# Antibody substitutions against acylphosphatase

The target is acylphosphatase, with this sequence: MNEQQQTRLTATVTGTVQGVGFRYYTRKRALALGLSGIASNRADGSVLIVAEGADRAVHELASWLGSAAAPGRVNDVDGSYGAPTGEFTDFSTE

The starting antibody Fv, numbered sequentially along each of its VH and VL chains, is: VH: QVQLQQSAAELARPGASVKMSCKASGYKLNFRNSHWVKQRPGQGLEWIGYIFLWFGYAEYNQNFKDKTTLTADKSSSTAYMQLNSLTSEDSAVYYCARESQSEEETYWGQGTLVTVSA VL: DIVLTQSPASLAVSLGQRATISCRASESVSEGDRHLLNWFQQTPGQPPKLLIYGASNRASGVPARFSGSGSGTDFSLNIHPMEEDDTAMYFCQQYFSPPRTFGGGTKLEIK

The predicted pose of the binder on its target:
């Protein structure tokens, strides 16, 4: 397997996910996995996650977002993979 | 009402393979991990691994890495587990489970009994 | 792997009294105020049923006589008052770090 393969996750997370530490713990998890990107609160109450890095690490973050280990109460995760842009140097929240 | 339906009991010979299924009905849990758990008669529970149906990504307990293969069909909300190179140690009930944070619940299938006999 | 040690292995409790089951983790399963420990109940021939998640939160439909507590490495499940239907096996599970692991189980029965 090519462990250097890079990918990009774009996911919208709906539910009770704002004001519950969701962005904070997503950033913490992403940094532990060596990922860059952003977790953004949206006006409709959802959180947008964009994460880039090694394929395995991105998949691991994606599976965590809907897991019991994630904070809050996730109703749905609507996501896709794509080509990385290289636009992120860190993992931030907004 | 969410329900996980597992495939029927399997009787197999040593060295064979079996493939079992776990289908969700009532509500799709495609973005949830489908966990698999082994329980030998009269014994405790062992976590095998999970598959994330949405992307088909699987993680395994190292003890089961060479024994099991997890796959999924997102369109039917079905997870599959294949057991390879069966021995008597593989005789057990195998459960699937899916977690729902919004319903504060873990859904379990009824279990699939695998019996390995010569 | 995080090892969960349950005690006692077997417990008999009179109707109406308190049952206490302990789960000790070989390393912390807590991160801040989040405690990633479940308790499951299992009656013979049935799949496990979630009782407590996050160390102290009752799952959907679980009666108030079940309560959980603890943090870090030391956790407890309490059942008070004990009822006939509570005769079962009880397992703790950590979901803090892969692989997920279960305690060895506690058999609870009426004295």
């Amino acid at each position: 397997m090519n462990e250097q393969q890079q990918t990009r996750l774009t996911a919208t997370v709906t539910g009770t996910v704002q004001g519950v530490g969701f962005r904070y713990y997503t950033r913490k998890r992403a940094l532990a996995l060596g990922l860059s990107g952003i977790a953004s609160n949206r006006a409709d109450g959802s959180v947008l996650i964009v994460a880039e890095g090694a394929d395995r690490a991105v998949h691991e973050l994606a599976s965590w977002l809907g897991s019991a280990a994630a904070p809050g109460r996730v109703n749905d995760v609507d996501g896709s993979y794509g080509a990385p842009t290289g636009e992120f140097t860190d993992f931030s929240t907004e | 009402q969410v329900q996980l339906q597992q495939s029927a009991a399997e009787l197999a010979r040593p060295g064979a393979s079996v493939k079992m299924s776990c289908k969700a009905s009532g509500y799709k849990l495609n973005f949830r991990n489908s966990h698999w758990v082994k329980q030998r008669p009269g014994q405790g529970l062992e976590w095998i691994g999970y598959i994330f149906l949405w992307f088909g990504y699987a993680e395994y307990n190292q003890n089961f890495k060479d024994k099991t293969t997890l796959t999924a069909d997102k369109s039917s909300s079905t997870a599959y587990m294949q057991l390879n190179s069966l021995t008597s140690e593989d005789s057990a009930v195998y459960y699937c489970a899916r977690e729902s944070q919004s319903e504060e619940e873990t859904y379990w299938g009824q279990g699939t009994l695998v019996t390995v006999s010569a | 792997d995080i090892v969960l040690t349950q005690s006692p292995a077997s417990l008999a409790v009179s109707l109406g009294q308190r049952a206490t089951i302990s789960c000790r983790a070989s390393e912390s399963v807590s991160e801040g105020d989040r405690h990633l420990l479940n308790w499951f109940q299992q009656t013979p021939g049935q799949p496990p049923k979630l009782l407590i998640y996050g160390a102290s939160n009752r799952a959907s439909g679980v009666p108030a006589r079940f309560s959980g507590s603890g943090s870090g490495t030391d956790f407890s499940l309490n059942i008070h008052p004990m009822e006939e239907d509570d005769t079962a096996m009880y397992f703790c599970q950590q979901y803090f770090s892969p692989p997920r692991t279960f305690g060895g189980g506690t058999k609870l029965e009426i004295k």

Every structure and outcome here reflects a computer's prediction of the interface, and none comes from a laboratory measurement.

## Around the target's Ser63, Ala68 and Val77

Trial 1. Which direction does predicted binding move with VH Phe31Lys?

Result: Sharply downward. In the parent sequence, meaning the best design so far, this CDR-H1 phenylalanine lies against Asp76 and Val77 on a strand of the target. With lysine, the antibody cannot be placed on the target with confidence. A positive charge might seem a good partner for the aspartate, but the broad, nonpolar ring is probably what this surface favors.

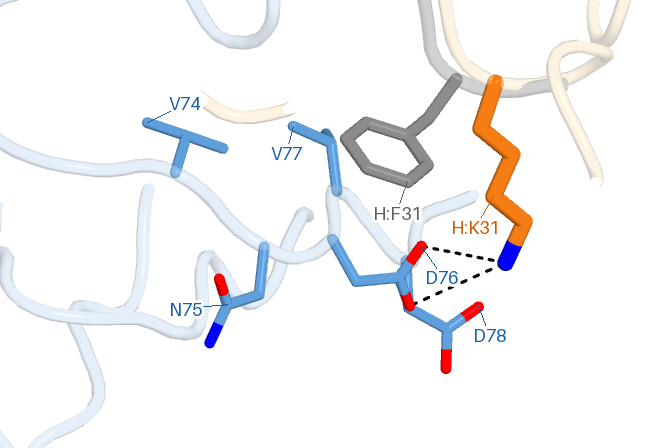
VH Phe31Lys is shown near target Asp76 and Val77, with the old side chain in gray, the new one in orange and the target's residues in blue. The close-ups each come from a single predicted structure, whose polar contacts are dashed; the discussion ignores those that don't recur across predictions.

Trial 2. Would the VL Leu36Val variant bind the target more weakly than the parent sequence, or more strongly?

Result: Much more weakly, the prediction says. This CDR-L1 leucine touches Ala69 in a target loop, and the valine variant yields no reliable arrangement of the complex. Valine is also nonpolar, but it is shorter and branches closer to the backbone. It may fall short of the alanine or support its own loop less well.

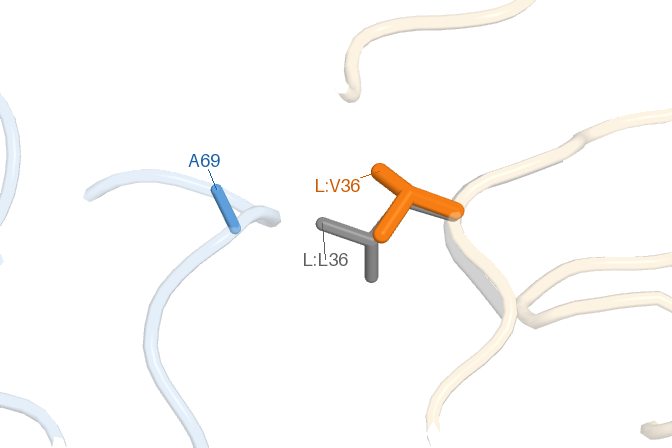
VL Leu36Val is shown beside target Ala69, with the variant laid onto the parent's pose.

Trial 3. What happens to binding in the VH Tyr50His variant?

Result: It is predicted to stay about where it is. The CDR-H2 tyrosine both rests against the target's helical Ser63 and hydrogen bonds to it. Histidine keeps the bond but gives up the close fit. Elsewhere, VH Asn33 gains a hydrogen bond to Ser63 and VH Phe31 reaches target Val74, while VH Tyr57 loses touch with target Arg56. These changes appear to cancel, and tyrosine is retained.

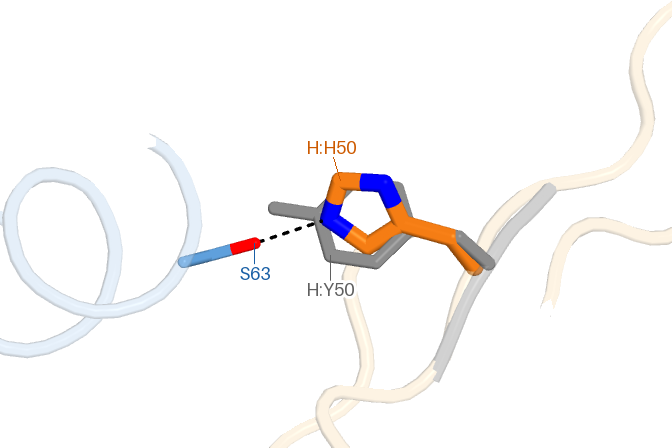
VH Tyr50His is shown beside target Ser63.

Trial 4. Could VH Glu99Met give the antibody a tighter hold on the target?

Result: No, the modelled hold is far looser. This CDR-H3 glutamate sits against target Ala68 and hydrogen bonds to its backbone. Methionine has a similar length but lacks the carboxylate, and the variant's position on the target becomes uncertain. An exposed loop backbone offers polar groups, which a nonpolar side chain probably cannot satisfy.

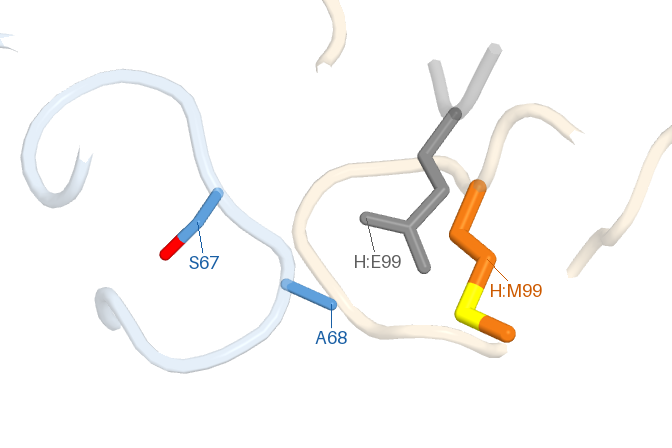
VH Glu99Met is shown near target Ser67 and Ala68.

## The heavy chain at Val74 and Ser63

Trial 5. Does VH Gln101Ser leave binding unchanged?

Result: No, predicted binding goes up. The CDR-H3 glutamine leans on target Ala68 and hydrogen bonds to the backbone of Ala70. Serine instead nestles against the target's Arg73 and Val74, bonding to the Val74 backbone. VH Glu99 loses its hydrogen bond to Ala68, and VL Glu31 no longer rests against target Lys28.

A small polar side chain plausibly lets CDR-H3 approach the target's strand closely enough to outweigh those losses. This variant becomes the parent sequence.

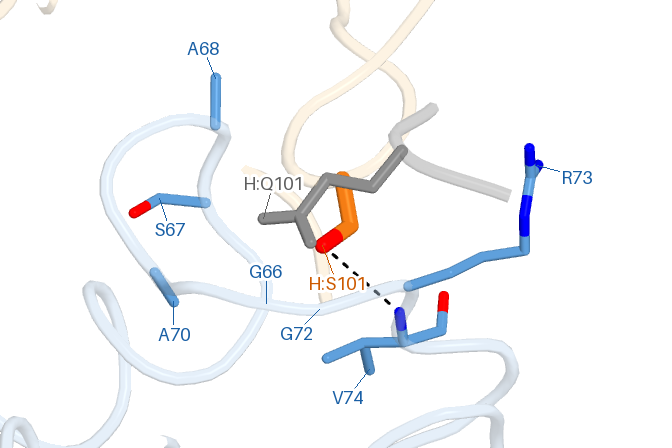
VH Gln101Ser is shown with target Ala68, Ala70, Arg73 and Val74.

Trial 6. In which direction is binding expected to move with VH Ser101Met?

Result: Steeply downward. Methionine spreads across target Gly66, Val74, Asn75 and Asp76, but loses serine's bond to the Val74 backbone and its contact with Arg73. VH Phe31 shifts away from the target's Asn75 and Asp76 toward Leu9, Ala62 and Gly79, and VH Arg32 loses a hydrogen bond to the Gly66 backbone. The longer side chain seems to displace its neighbors, so touching more of the target need not help. Serine stays.

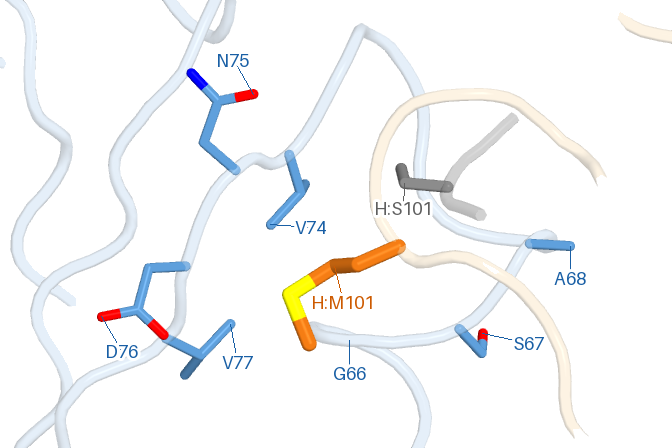
VH Ser101Met is shown with target Gly66, Val74, Asn75 and Asp76.

Trial 7. With VH Ser101 now in place, would VH Tyr50His bind more weakly than the parent sequence, or more strongly?

Result: More weakly, according to the prediction. This time histidine only grazes target Ser63, losing both the hydrogen bond and the snug contact of tyrosine. VH Glu99 regains its bond to the target's Ala68 backbone, apparently without making up the difference. The same substitution was neutral in the starting design, so its effect depends on the surrounding sequence.

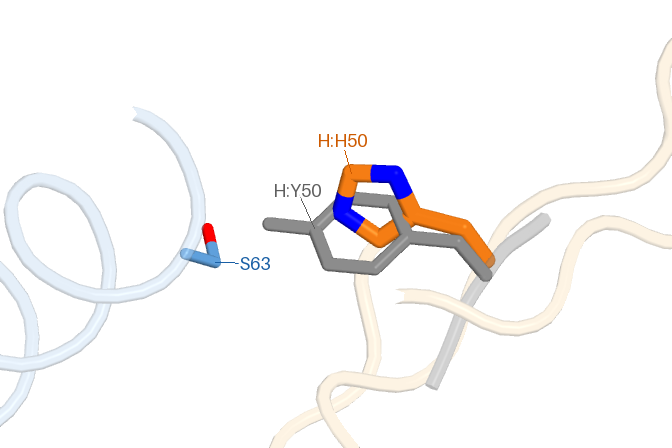
VH Tyr50His is shown next to target Ser63.

## The light chain at Ala68, Ala69 and Tyr25

Trial 8. What happens to binding in the VL Tyr95Trp variant?

Result: It is predicted to fall a long way. This CDR-L3 tyrosine covers the target's Ala68 and Ala69. With tryptophan, no trustworthy placement of the antibody emerges. Both side chains are aromatic, but the larger double ring may not fit the space beside the two alanines.

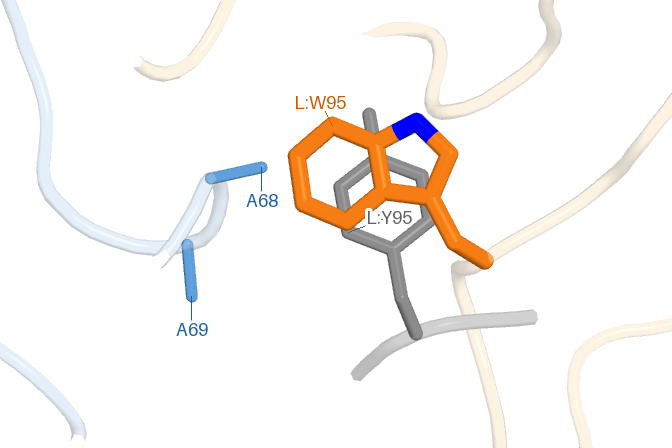
VL Tyr95Trp is shown beside target Ala68 and Ala69.

Trial 9. Could VL Tyr95Asn tighten the antibody's hold?

Result: No, the computed hold is much looser. Again there is no dependable picture of the complex to compare with tyrosine's contacts at target Ala68 and Ala69. Asparagine is short and polar, so it probably offers their methyl groups too little nonpolar surface.

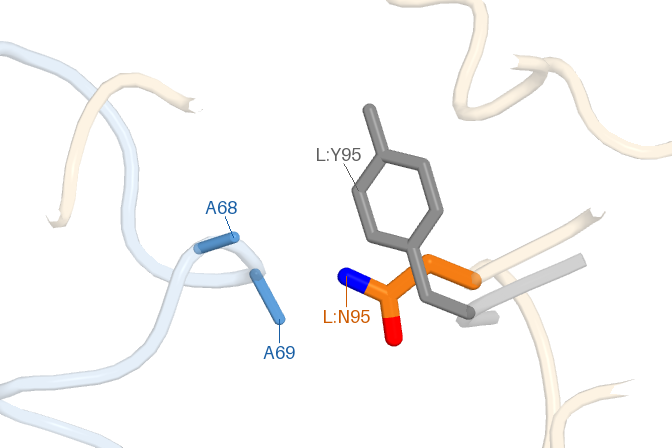
VL Tyr95Asn is shown with target Ala68 and Ala69.

Trial 10. Does VL Tyr95Met leave binding unchanged?

Result: No, modelled binding drops substantially. Methionine keeps the contact with target Ala68 but misses Ala69. VH Glu99 recovers its bond to the Ala68 backbone, while VH Ser101 loses its bond to the target's Val74 backbone. Nonpolar character alone seems insufficient here, and the side chain may need a shape that covers both alanines.

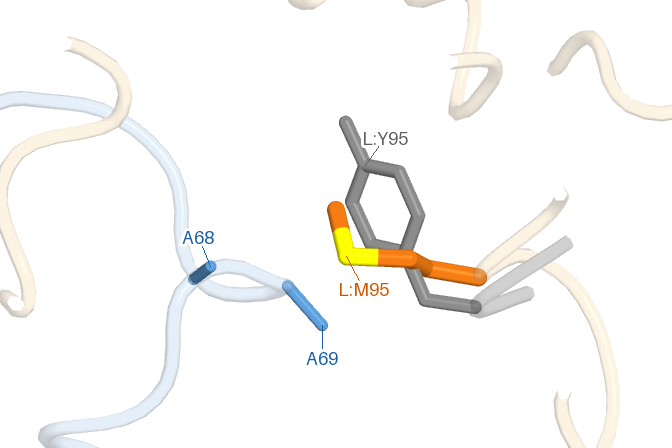
VL Tyr95Met is shown near target Ala68 and Ala69.

Trial 11. Which way does predicted binding go with VL Glu31Val?

Result: Downward. Glutamate and valine both lie against the target's helical Tyr25, so the local contact in CDR-L1 changes little. Farther away, VH Glu99 and VL Arg34 gain hydrogen bonds to the target's Ala68 backbone, but VH Ser101 loses both its bond and its contact with target Val74. That loss may explain the decline, as may the removal of a negative charge near target Lys28. The parent sequence keeps glutamate.

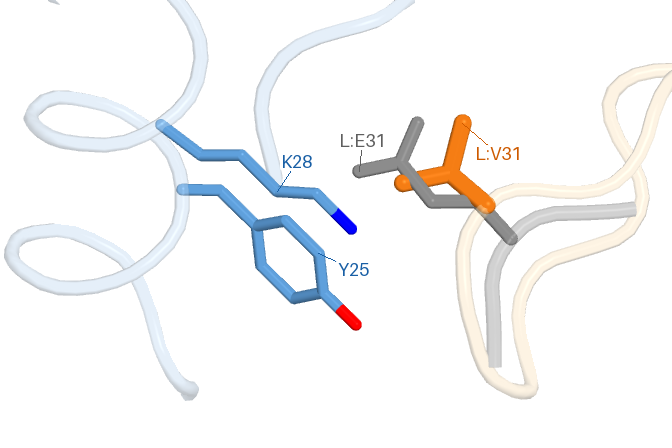
VL Glu31Val is shown with target Tyr25 and Lys28.

## The charged residues of CDR-H3

Trial 12. Would VH Glu104Lys bind the target more weakly than the parent sequence, or more strongly?

Result: More strongly, in the modelled complex. Glutamate forms a salt bridge with target Arg73, so charge alone would argue against this substitution. Yet lysine lies alongside Arg73 and hydrogen bonds to the backbone of target Gly72. VH Ser101 also gains a bond to the Gly72 backbone, the backbone of VH Ser102 bonds to Arg73, and VH Glu99 regains its bond to the target's Ala68 backbone. VL Leu36 loses contact with target Ala69.

An exposed salt bridge often contributes little because water competes for both charges. Here the new hydrogen bonds appear to be worth more, and this variant becomes the parent sequence.

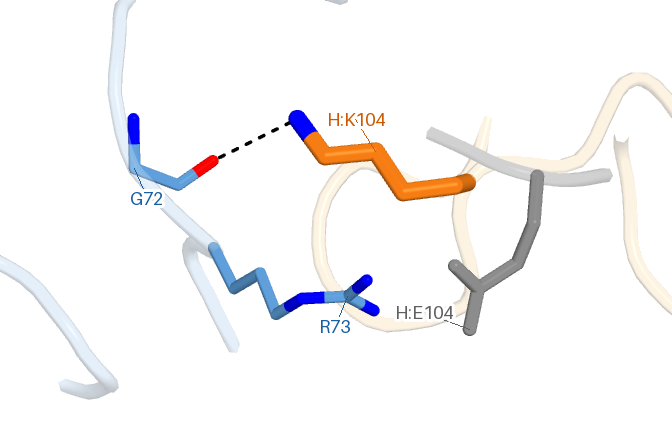
VH Glu104Lys is shown with target Gly72 and Arg73.

Trial 13. What happens to binding in the VH Glu99Asp variant?

Result: The prediction is a large fall. Aspartate retains the charge, the contact with target Ala68 and the hydrogen bond to its backbone, so the contacts do not explain the outcome. Taken with the methionine trial, this suggests that the position needs both glutamate's reach and its carboxylate.

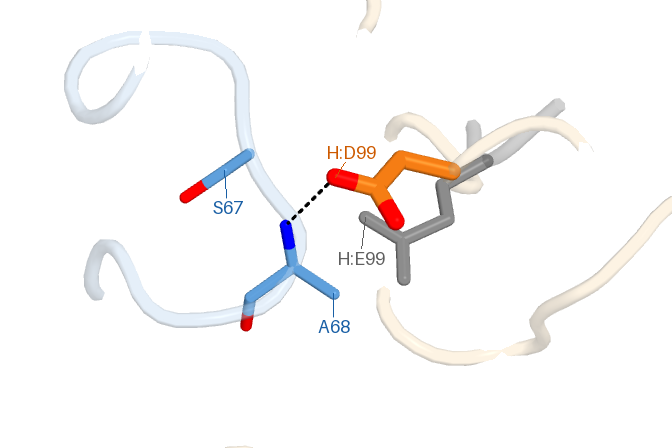
VH Glu99Asp is shown beside target Ser67 and Ala68.

## The target's helices and alanine loop

Trial 14. Could VL Gly32Asp give the antibody a tighter hold?

Result: No, the predicted hold stays similar. Glycine in CDR-L1 scarcely reaches target Tyr25, whereas aspartate hydrogen bonds to it and forms a salt bridge with target Lys28. However, the backbone of VL Glu31 loses its own bond to Tyr25. The new interactions may merely offset that loss and the cost of drawing a charge out of water. Glycine is kept.

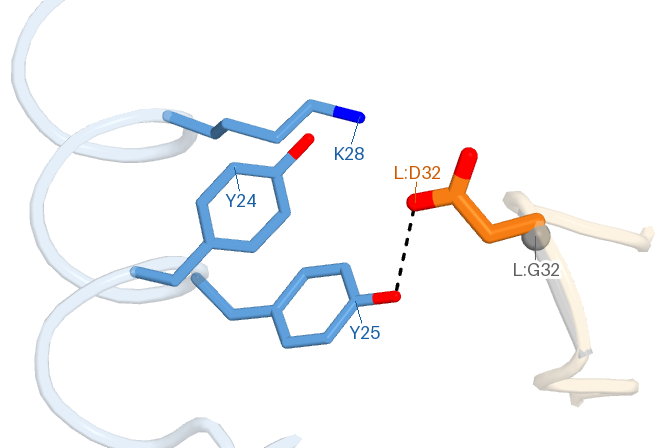
VL Gly32Asp is shown with target Tyr25 and Lys28.

Trial 15. Does VL Tyr95Leu leave binding unchanged?

Result: Yes, it is predicted to be roughly unchanged. Like tyrosine, leucine covers both Ala68 and Ala69 of the target. VL Leu36 also returns to Ala69, and VL Tyr53 gains a hydrogen bond to target Arg73. An aromatic ring therefore seems unnecessary if the side chain fits both alanines, although leucine is tested in a later parent sequence than the other replacements were. With no clear gain, tyrosine stays.

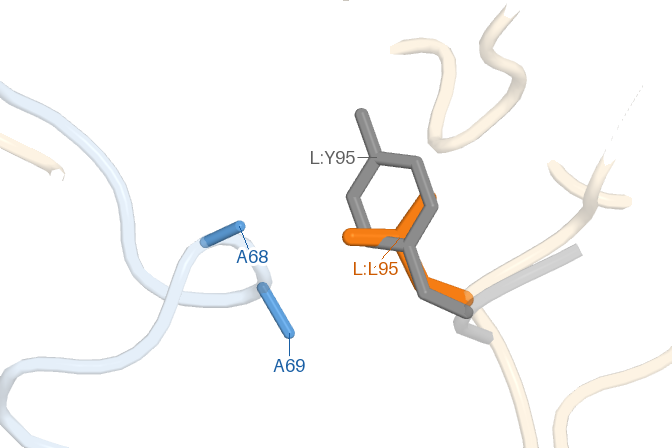
VL Tyr95Leu is shown next to target Ala68 and Ala69.

Trial 16. Which direction does computed binding take with VH Tyr50Arg?

Result: Downward. Arginine preserves the hydrogen bond to target Ser63 but loses the ring's close contact, and it forms no salt bridge with nearby target Glu60. VL Glu31 comes to rest against target Lys28, evidently without compensating. Across the trials at this position, tyrosine's combination of bonding and fit seems the most dependable, and it is retained.

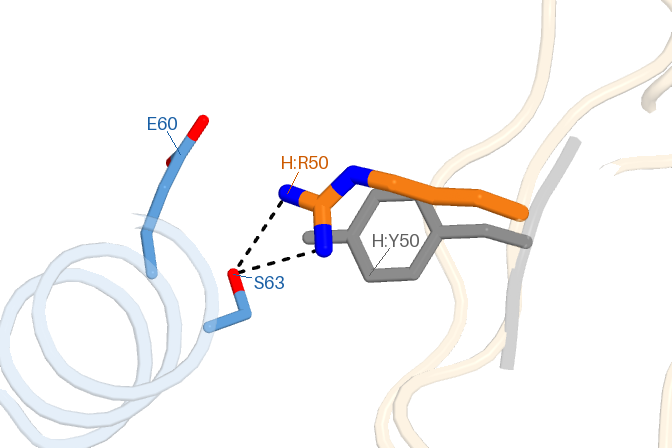
VH Tyr50Arg is shown with target Glu60 and Ser63.

## The interface as a whole

The best design overall carries VH Gln101Ser and VH Glu104Lys. It is predicted to bind far better than the starting antibody, and its interface is modelled with confidence.

Its sequence is: VH: QVQLQQSAAELARPGASVKMSCKASGYKLNFRNSHWVKQRPGQGLEWIGYIFLWFGYAEYNQNFKDKTTLTADKSSSTAYMQLNSLTSEDSAVYYCARESSSEKETYWGQGTLVTVSA VL: DIVLTQSPASLAVSLGQRATISCRASESVSEGDRHLLNWFQQTPGQPPKLLIYGASNRASGVPARFSGSGSGTDFSLNIHPMEEDDTAMYFCQQYFSPPRTFGGGTKLEIK

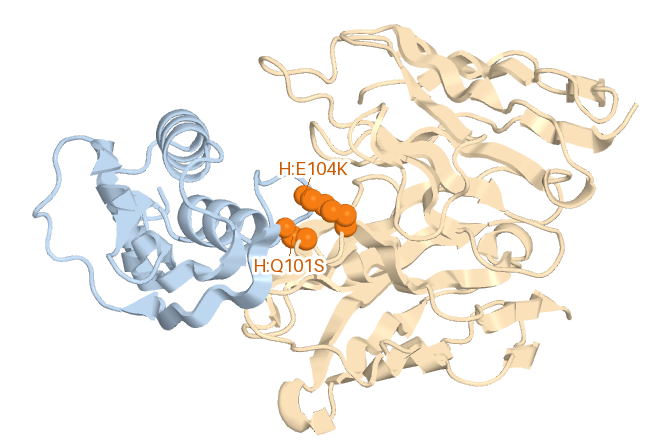
The whole final complex is shown with the target in pale blue, the antibody in pale orange and the side chains that differ from the start as orange spheres.

What does this target want from a binder? The predictions favor hydrogen bonds to its exposed backbone from Ala68 to Asn75. These come from a small polar serine at VH 101, lysine at VH 104 and a full-length glutamate at VH 99. VH Arg32, VH Ser102 and VL Arg34 also bond along this stretch, though they are never varied.

Around those bonds, the predictions favor well-fitted nonpolar surfaces: VH Phe31 against target Ala62 and Val77, VH Tyr50 against target Ser63, and tyrosine or leucine at VL 95 over target Ala68 and Ala69. Leucine is preferred to valine at VL 36, and glutamate to valine at VL 31, beside target Tyr25 and Lys28.

They argue against lysine at VH 31, a long nonpolar side chain at VH 101, a shortened or nonpolar one at VH 99, and an oversized, polar or slender one at VL 95. They also caution against choosing by charge alone, since adding a salt bridge to target Lys28 brings no predicted gain, while trading the one to Arg73 for backbone hydrogen bonds does.